The target is the flagellar secretion chaperone FliS.

Target sequence: MSTQAQLRSRYAREAVTTATPAQLVVMLYDRFLKDLSTAETALGSNDIAASHSSLMHAQEIVRELRSSLDTSIWKEGESLARLYDWVLEELMAANLEKDATHVTNARDVMQPLRDTWAEVTRSGITGEK

Starting minibinder sequence: DDDDDEGGESRRYREILDLAYDFADDVREALRNSGSEARRDFLRFLRDNIERLESIRDWLVRN

This is the structural model for those sequences.
Amino acid sequence: MSTQAQLRSRYAREAVTTATPAQLVVMLYDRFLKDLSTAETALGSNDIAASHSSLMHAQEIVRELRSSLDTSIWKEGESLARLYDWVLEELMAANLEKDATHVTNARDVMQPLRDTWAEVTRSGITGEK
Amino acid sequence: DDDDDEGGESRRYREILDLAYDFADDVREALRNSGSEARRDFLRFLRDNIERLESIRDWLVRN
Repeated sequence: MSTQAQLRSRYAREAVTTATPAQLVVMLYDRFLKDLSTAETALGSNDIAASHSSLMHAQEIVRELRSSLDTSIWKEGESLARLYDWVLEELMAANLEKDATHVTNARDVMQPLRDTWAEVTRSGITGEK
Repeated sequence: DDDDDEGGESRRYREILDLAYDFADDVREALRNSGSEARRDFLRFLRDNIERLESIRDWLVRN
């Protein structure tokens, strides 16, 4: 890791450490979307190890999001659970078939969700307690 | 008579995409309706979900 990479890594760590809970959700989604971009590049260059690693990392993020859901509190949480389950299936298909179309499909679903969480962070309702 | 026979994969993808935008609209409605039961439920969901994700802070720092 270069000196510039070390500085960027330290800056990212400090941003995570100081993030509000709502900002953490957005950062998690952004990490997922970064993993998808890495996977697309790896698939395009036929780098099987990199595509596998990136897709597994993305799946880990979605599994964590999925397992943390408590759908008994807000009924629309069941819709989110179904979305995460579908995204996991797409990522497994992308990895099995080495087909970036599945990565694009997953991004199409998760990007609007990410944008929605970003609106939540800007709304200030989480700061209202 | 009208034969709009799209592939089942394409139809399922469209349904999932619609579900994602419907969820986004539900969140936005909760944001607008201060004091509503839906907003209170959404805020409780956020707090509980976020508390369960605190362990991921360390993961995000390392990765």

All structures and effects on binding described here are a model's estimates, presumably reasonable but not measured.

## Round 1

The binder carrying L19→W/V27→Y/R57→V is predicted to bind far worse than the starting design, which remains the parent sequence. Originally, binder L19 lies against target S79, R82 and L83, binder V27 meets target W74 and T116, and binder R57 hydrogen-bonds to the target backbone at V16, T17 and A19. Crowding by the new rings or loss of those bonds could be responsible, but the variant cannot be placed reliably.

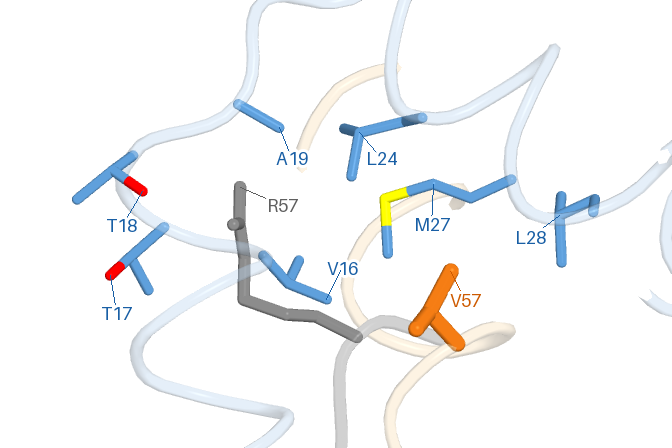
R57→V near target V16, T17 and A19, with the old side chain gray, the new one orange and target residues blue. Here and below, any dashes link polar atoms that lie close in one sampled model; some don't hold up in repeat predictions, and the text doesn't count them.

## Round 2

L17→N/Y21→F/R44→E comes out behind in the prediction. In binder helix 2, N17 only grazes target D108 and V109, where leucine packed, and F21 loses the tyrosine's contact with target P112. Binder position 44 still touches target I73, so poorer packing along helix 2 is a plausible cause.

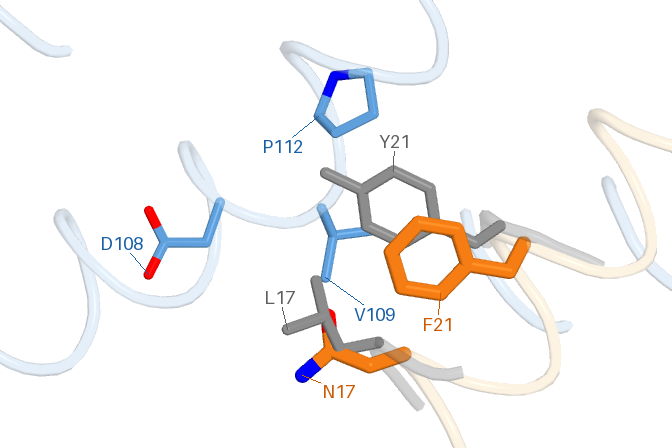
L17→N/Y21→F beside target D108, V109 and P112.

## Round 3

With F23→D/R28→L/D41→L, predicted binding is far worse, and no dependable complex emerges. In the parent sequence, binder F23 nestles among target W74, L80, L113 and W117, binder R28 forms a salt bridge with target E119, and binder D41 touches target W74. A carboxylate in the hydrophobic pocket is probably costly, although the other replacements may contribute.

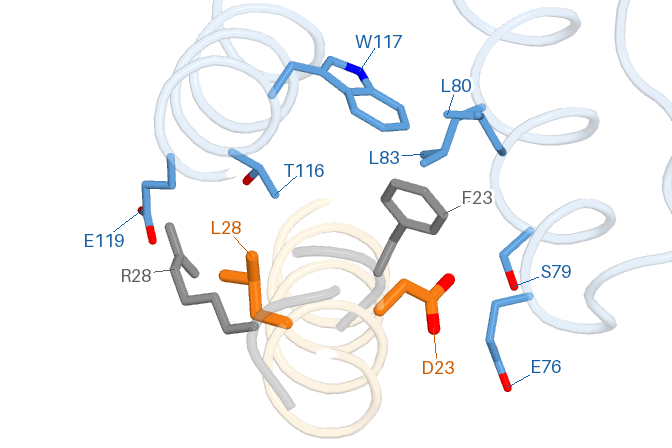
F23→D/R28→L, superimposed on the parent's pose, with target L80, W117 and E119.

## Round 4

D48→S/I50→V is predicted to bind better and becomes the parent sequence. In binder helix 3, D48 sat near the similarly charged target D70, whereas the neutral S48 just brushes that loop. Binder V50 retains the contact with target P21, and binder F45 gains contacts with target D70 and G77. Relief of charge repulsion is a likely explanation, though neither replacement is tested alone.

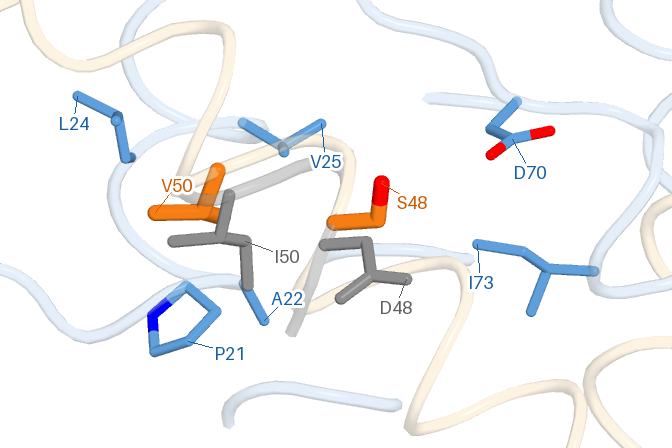
D48→S/I50→V with target P21, D70 and I73.

## Round 5

The prediction puts L43→E/W59→F behind the parent sequence. Binder E43 gives up the leucine's packing against target I125 and T126. Binder F59 still reaches target E60 and I61, but lacks the indole nitrogen to hydrogen-bond with E60. Either loss could matter, and a charged residue is an unlikely match for the isoleucine.

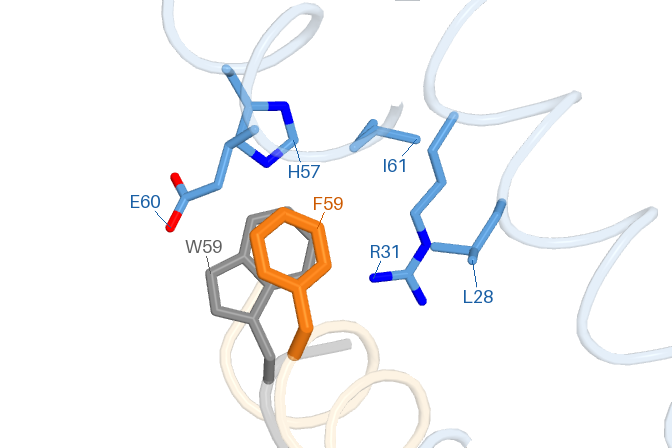
W59→F among target L28, H57, E60 and I61.

## Round 6

A20→W/A24→Y comes out far behind in the prediction, with no trustworthy binding geometry. The two alanines of binder helix 2 rest against target L83 and T116, respectively. Where a methyl group already reaches the target, large aromatic rings probably push the helices apart.

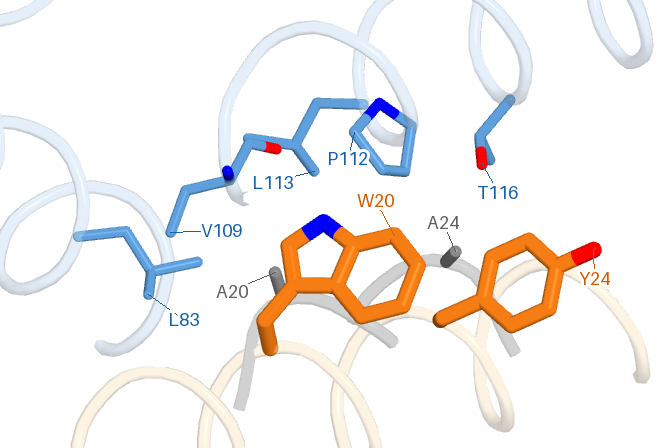
A20→W/A24→Y facing target L83, P112, L113 and T116.

## Round 7

The L17→Y/S34→W variant is predicted to bind worse. Binder Y17 keeps contact with target D108 but loses V109, while W34, in a binder loop, merely skims target S123 and I125. The added bulk apparently brings little useful packing.

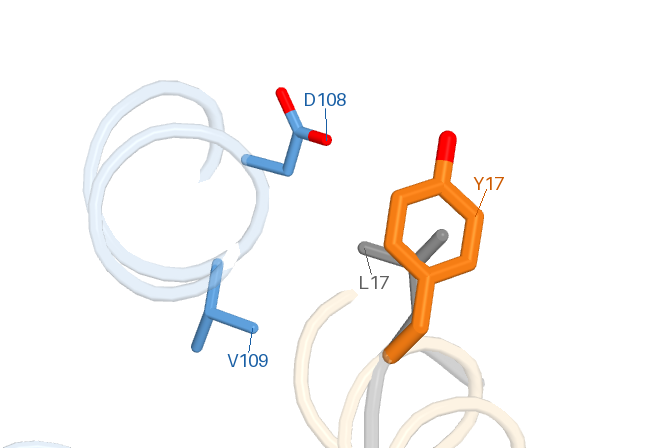
L17→Y beside target D108 and V109.

## Round 8

For L31→V/F42→D, the prediction is far worse binding and an uncertain placement. In the parent sequence, binder L31 contacts target V120 and I125, and binder F42 lies against target W74, W117 and V120. Shortening one side chain and charging the other presumably disrupts this hydrophobic cluster.

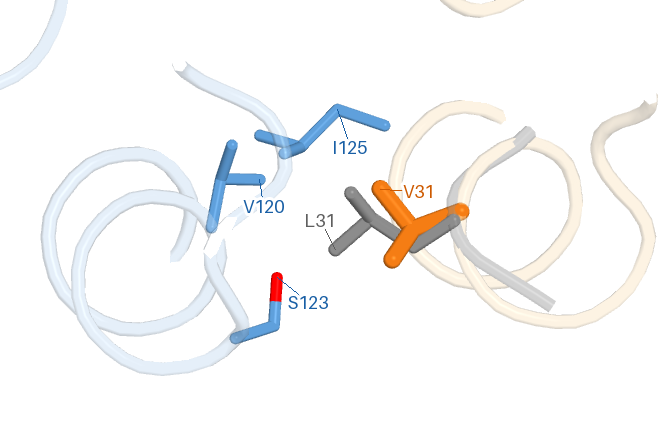
L31→V near target V120, S123 and I125.

## Round 9

L53→P/I56→V/L60→T falls behind in the prediction. Binder P53 loses the leucine's contacts with target L28, E64, L65 and S68. Binder V56 keeps target L28 but loses E64, and binder T60 hardly reaches the target. Packing thins along helix 3, and proline, which lacks a backbone amide hydrogen, may also distort the helix.

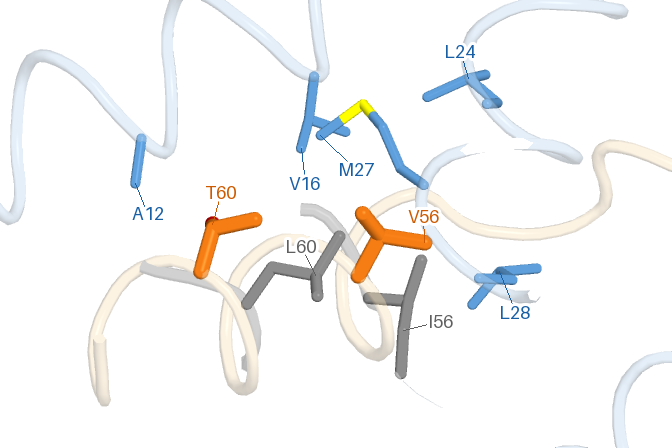
I56→V/L60→T near target V16, M27 and L28, with the parent binder superimposed on the new pose.

## Round 10

L46→G/V50→S is predicted to bind about as well as the parent sequence and is not carried forward. Glycine gives up most of the packing of binder L46 against target P21, A22 and W117, while binder S50 still meets target P21. The contacts do not explain why this loss is tolerated.

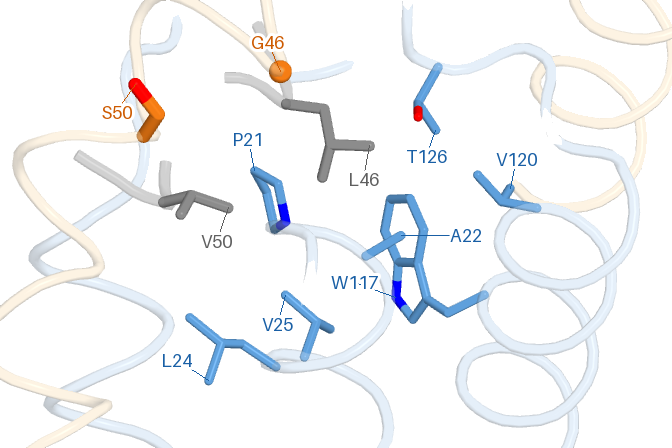
L46→G/V50→S with target P21, A22 and W117.

## Round 11

Predicted binding is worse with L17→V/L19→G/F42→I. Binder V17 and G19 keep only glancing contacts, and binder I42 retains target W74 but loses W117 and V120. All three replacements shrink hydrophobic side chains, suggesting that the interface is left underfilled.

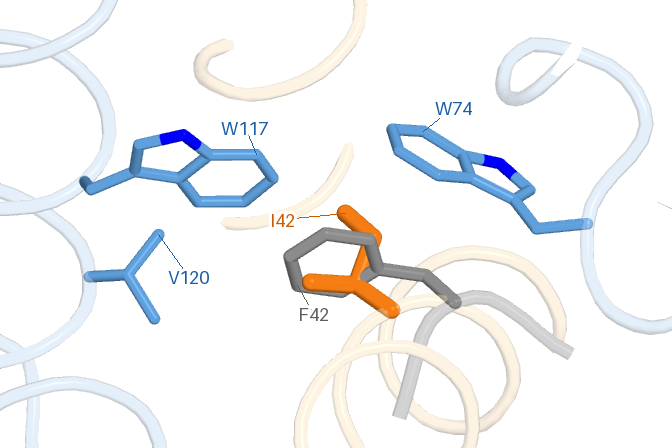
F42→I beside target W74, W117 and V120.

## Round 12

N49→I/W59→F comes out ahead in the prediction, and both replacements enter the parent sequence. Binder I49 settles against target S68 and L69, which asparagine only brushed. Binder F59 loses the tryptophan's hydrogen bond to target E60 and most of its packing. Since W59→F also appears in the unfavorable round 5, nonpolar packing at position 49 is the likelier source of the gain, though this is not isolated.

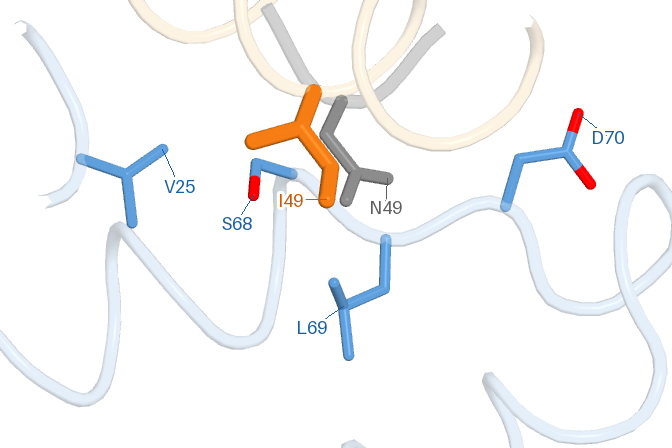
N49→I near target S68, L69 and D70.

## Round 13

L46→F/V61→L comes out roughly level in the prediction, leaving the parent sequence unchanged. Binder F46 keeps target A22 and W117 and trades P21 for V120 and T126. Binder position 61 shifts from target A12 to R13 and V16. Losses elsewhere, including the backbone hydrogen bond between binder N63 and target R31, may offset the wider packing.

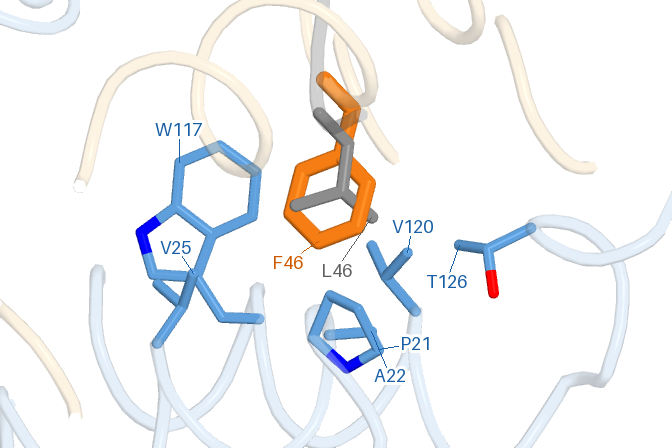
L46→F among target P21, A22, W117, V120 and T126.

## Round 14

A24→N/L46→F/N63→I is predicted to bind better and is adopted as the parent sequence. Binder N24 hydrogen-bonds to target T116, which alanine could only touch, and binder F46 spans target A22, V25, W117, V120 and T126. The binder's terminal I63 keeps the backbone hydrogen bond to target R31 and adds packing against target H57. L46→F brings no net gain in round 13, so the benefit may lie in the other replacements or in the combination.

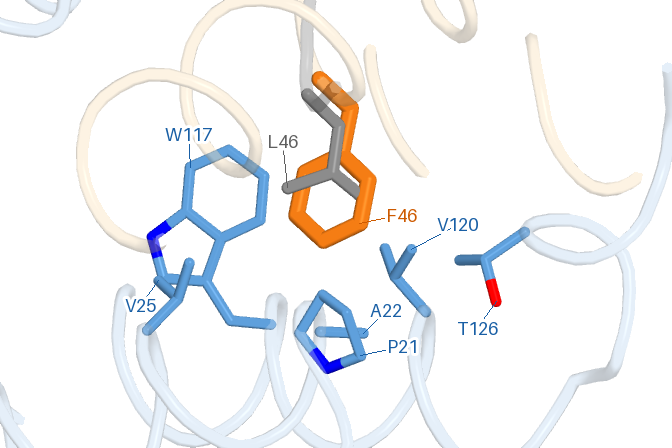
L46→F with target A22, V25, W117, V120 and T126.

## Round 15

Predicted binding is essentially unchanged by R39→E/L60→I, and the pair is not kept. Binder E39 loses the arginine's salt bridge to target E128 and its contact with target I125. Binder I60 adds packing against target V16 and a backbone hydrogen bond to target R31. These effects may cancel, or the salt bridge may contribute little.

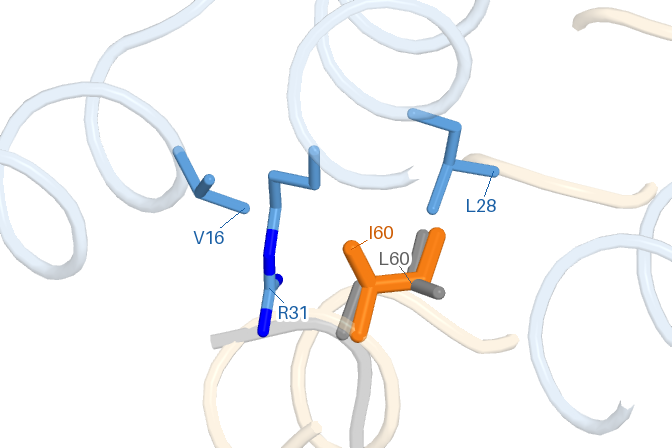
L60→I beside target V16, L28 and R31.

## Round 16

V27→N/F45→Y lands far behind in the prediction. Binder N27 loses the valine's packing against target W74 and T116. Binder Y45 keeps target L69 and W74 but no longer meets D70, I73, G77 or L80. Both replacements add polar groups around target W74, which appears to prefer nonpolar partners at these positions.

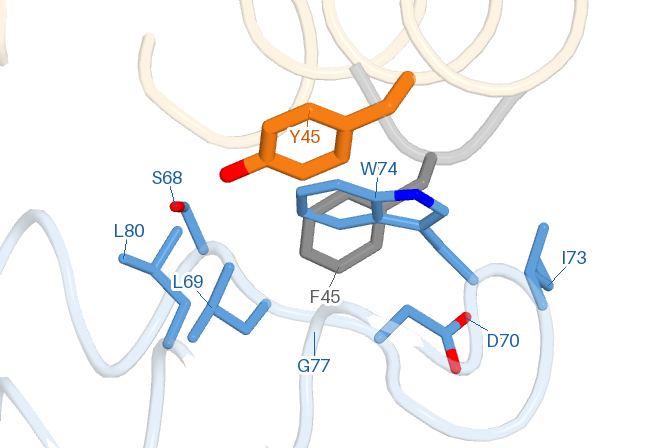
F45→Y among target L69, I73, W74 and L80.

## Round 17

The L19→F/L31→Q variant is predicted to bind far worse. Binder F19 retains target S79 and R82 but loses L83. Binder Q31 hydrogen-bonds to target S123 and still touches I125, but loses target E119 and V120. The new polar bond seemingly cannot make up for the fit of the two leucines.

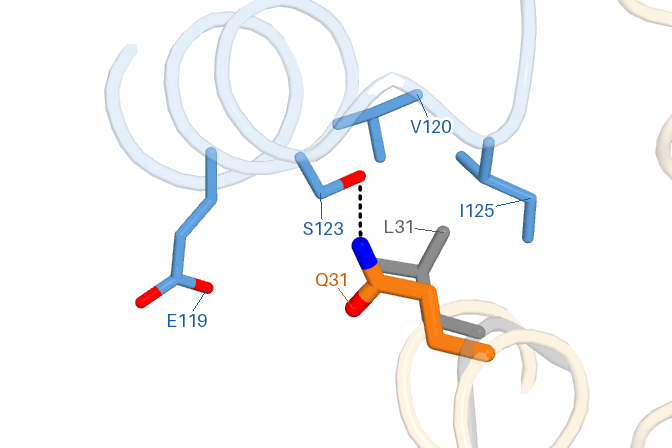
L31→Q near target E119, V120, S123 and I125.

## Final design

The best design is that of round 14, which is predicted to bind far better than the start and carries A24→N/L46→F/D48→S/N49→I/I50→V/W59→F/N63→I.

Final sequence: DDDDDEGGESRRYREILDLAYDFNDDVREALRNSGSEARRDFLRFFRSIVERLESIRDFLVRI

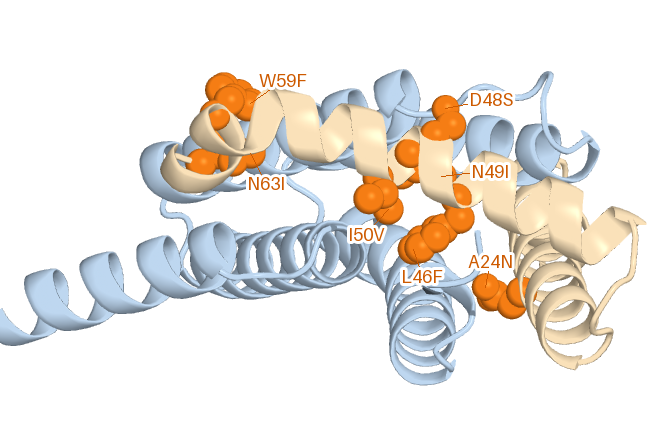
The final complex, with FliS pale blue, the binder pale orange and the side chains that differ from the start as orange spheres.

## What FliS wants from a binder

The predictions favor a closely fitted hydrophobic face on binder helices 2 and 3, although every replacement comes with others and individual roles are inferred. Binder F23, V27, F42 and F45 surround target W74, with F23 and F42 also reaching target W117. Leucine suits binder positions 17, 19, 31 and 53, and a small residue appears appropriate at 20, opposite target L83.

Around this core, the favored designs have a neutral residue at binder position 48 near target D70, an aliphatic one at 49 against target L69, a compact hydrogen-bonding one at 24 facing target T116, and a nonpolar one at 63 beside target H57. Binder positions 39, 46 and 50 seem more tolerant. The predictions disfavor variants that put charged or polar groups in the hydrophobic core, shrink several packing residues together, introduce proline into helix 3, or add large rings at binder positions 19, 20, 24 and 27.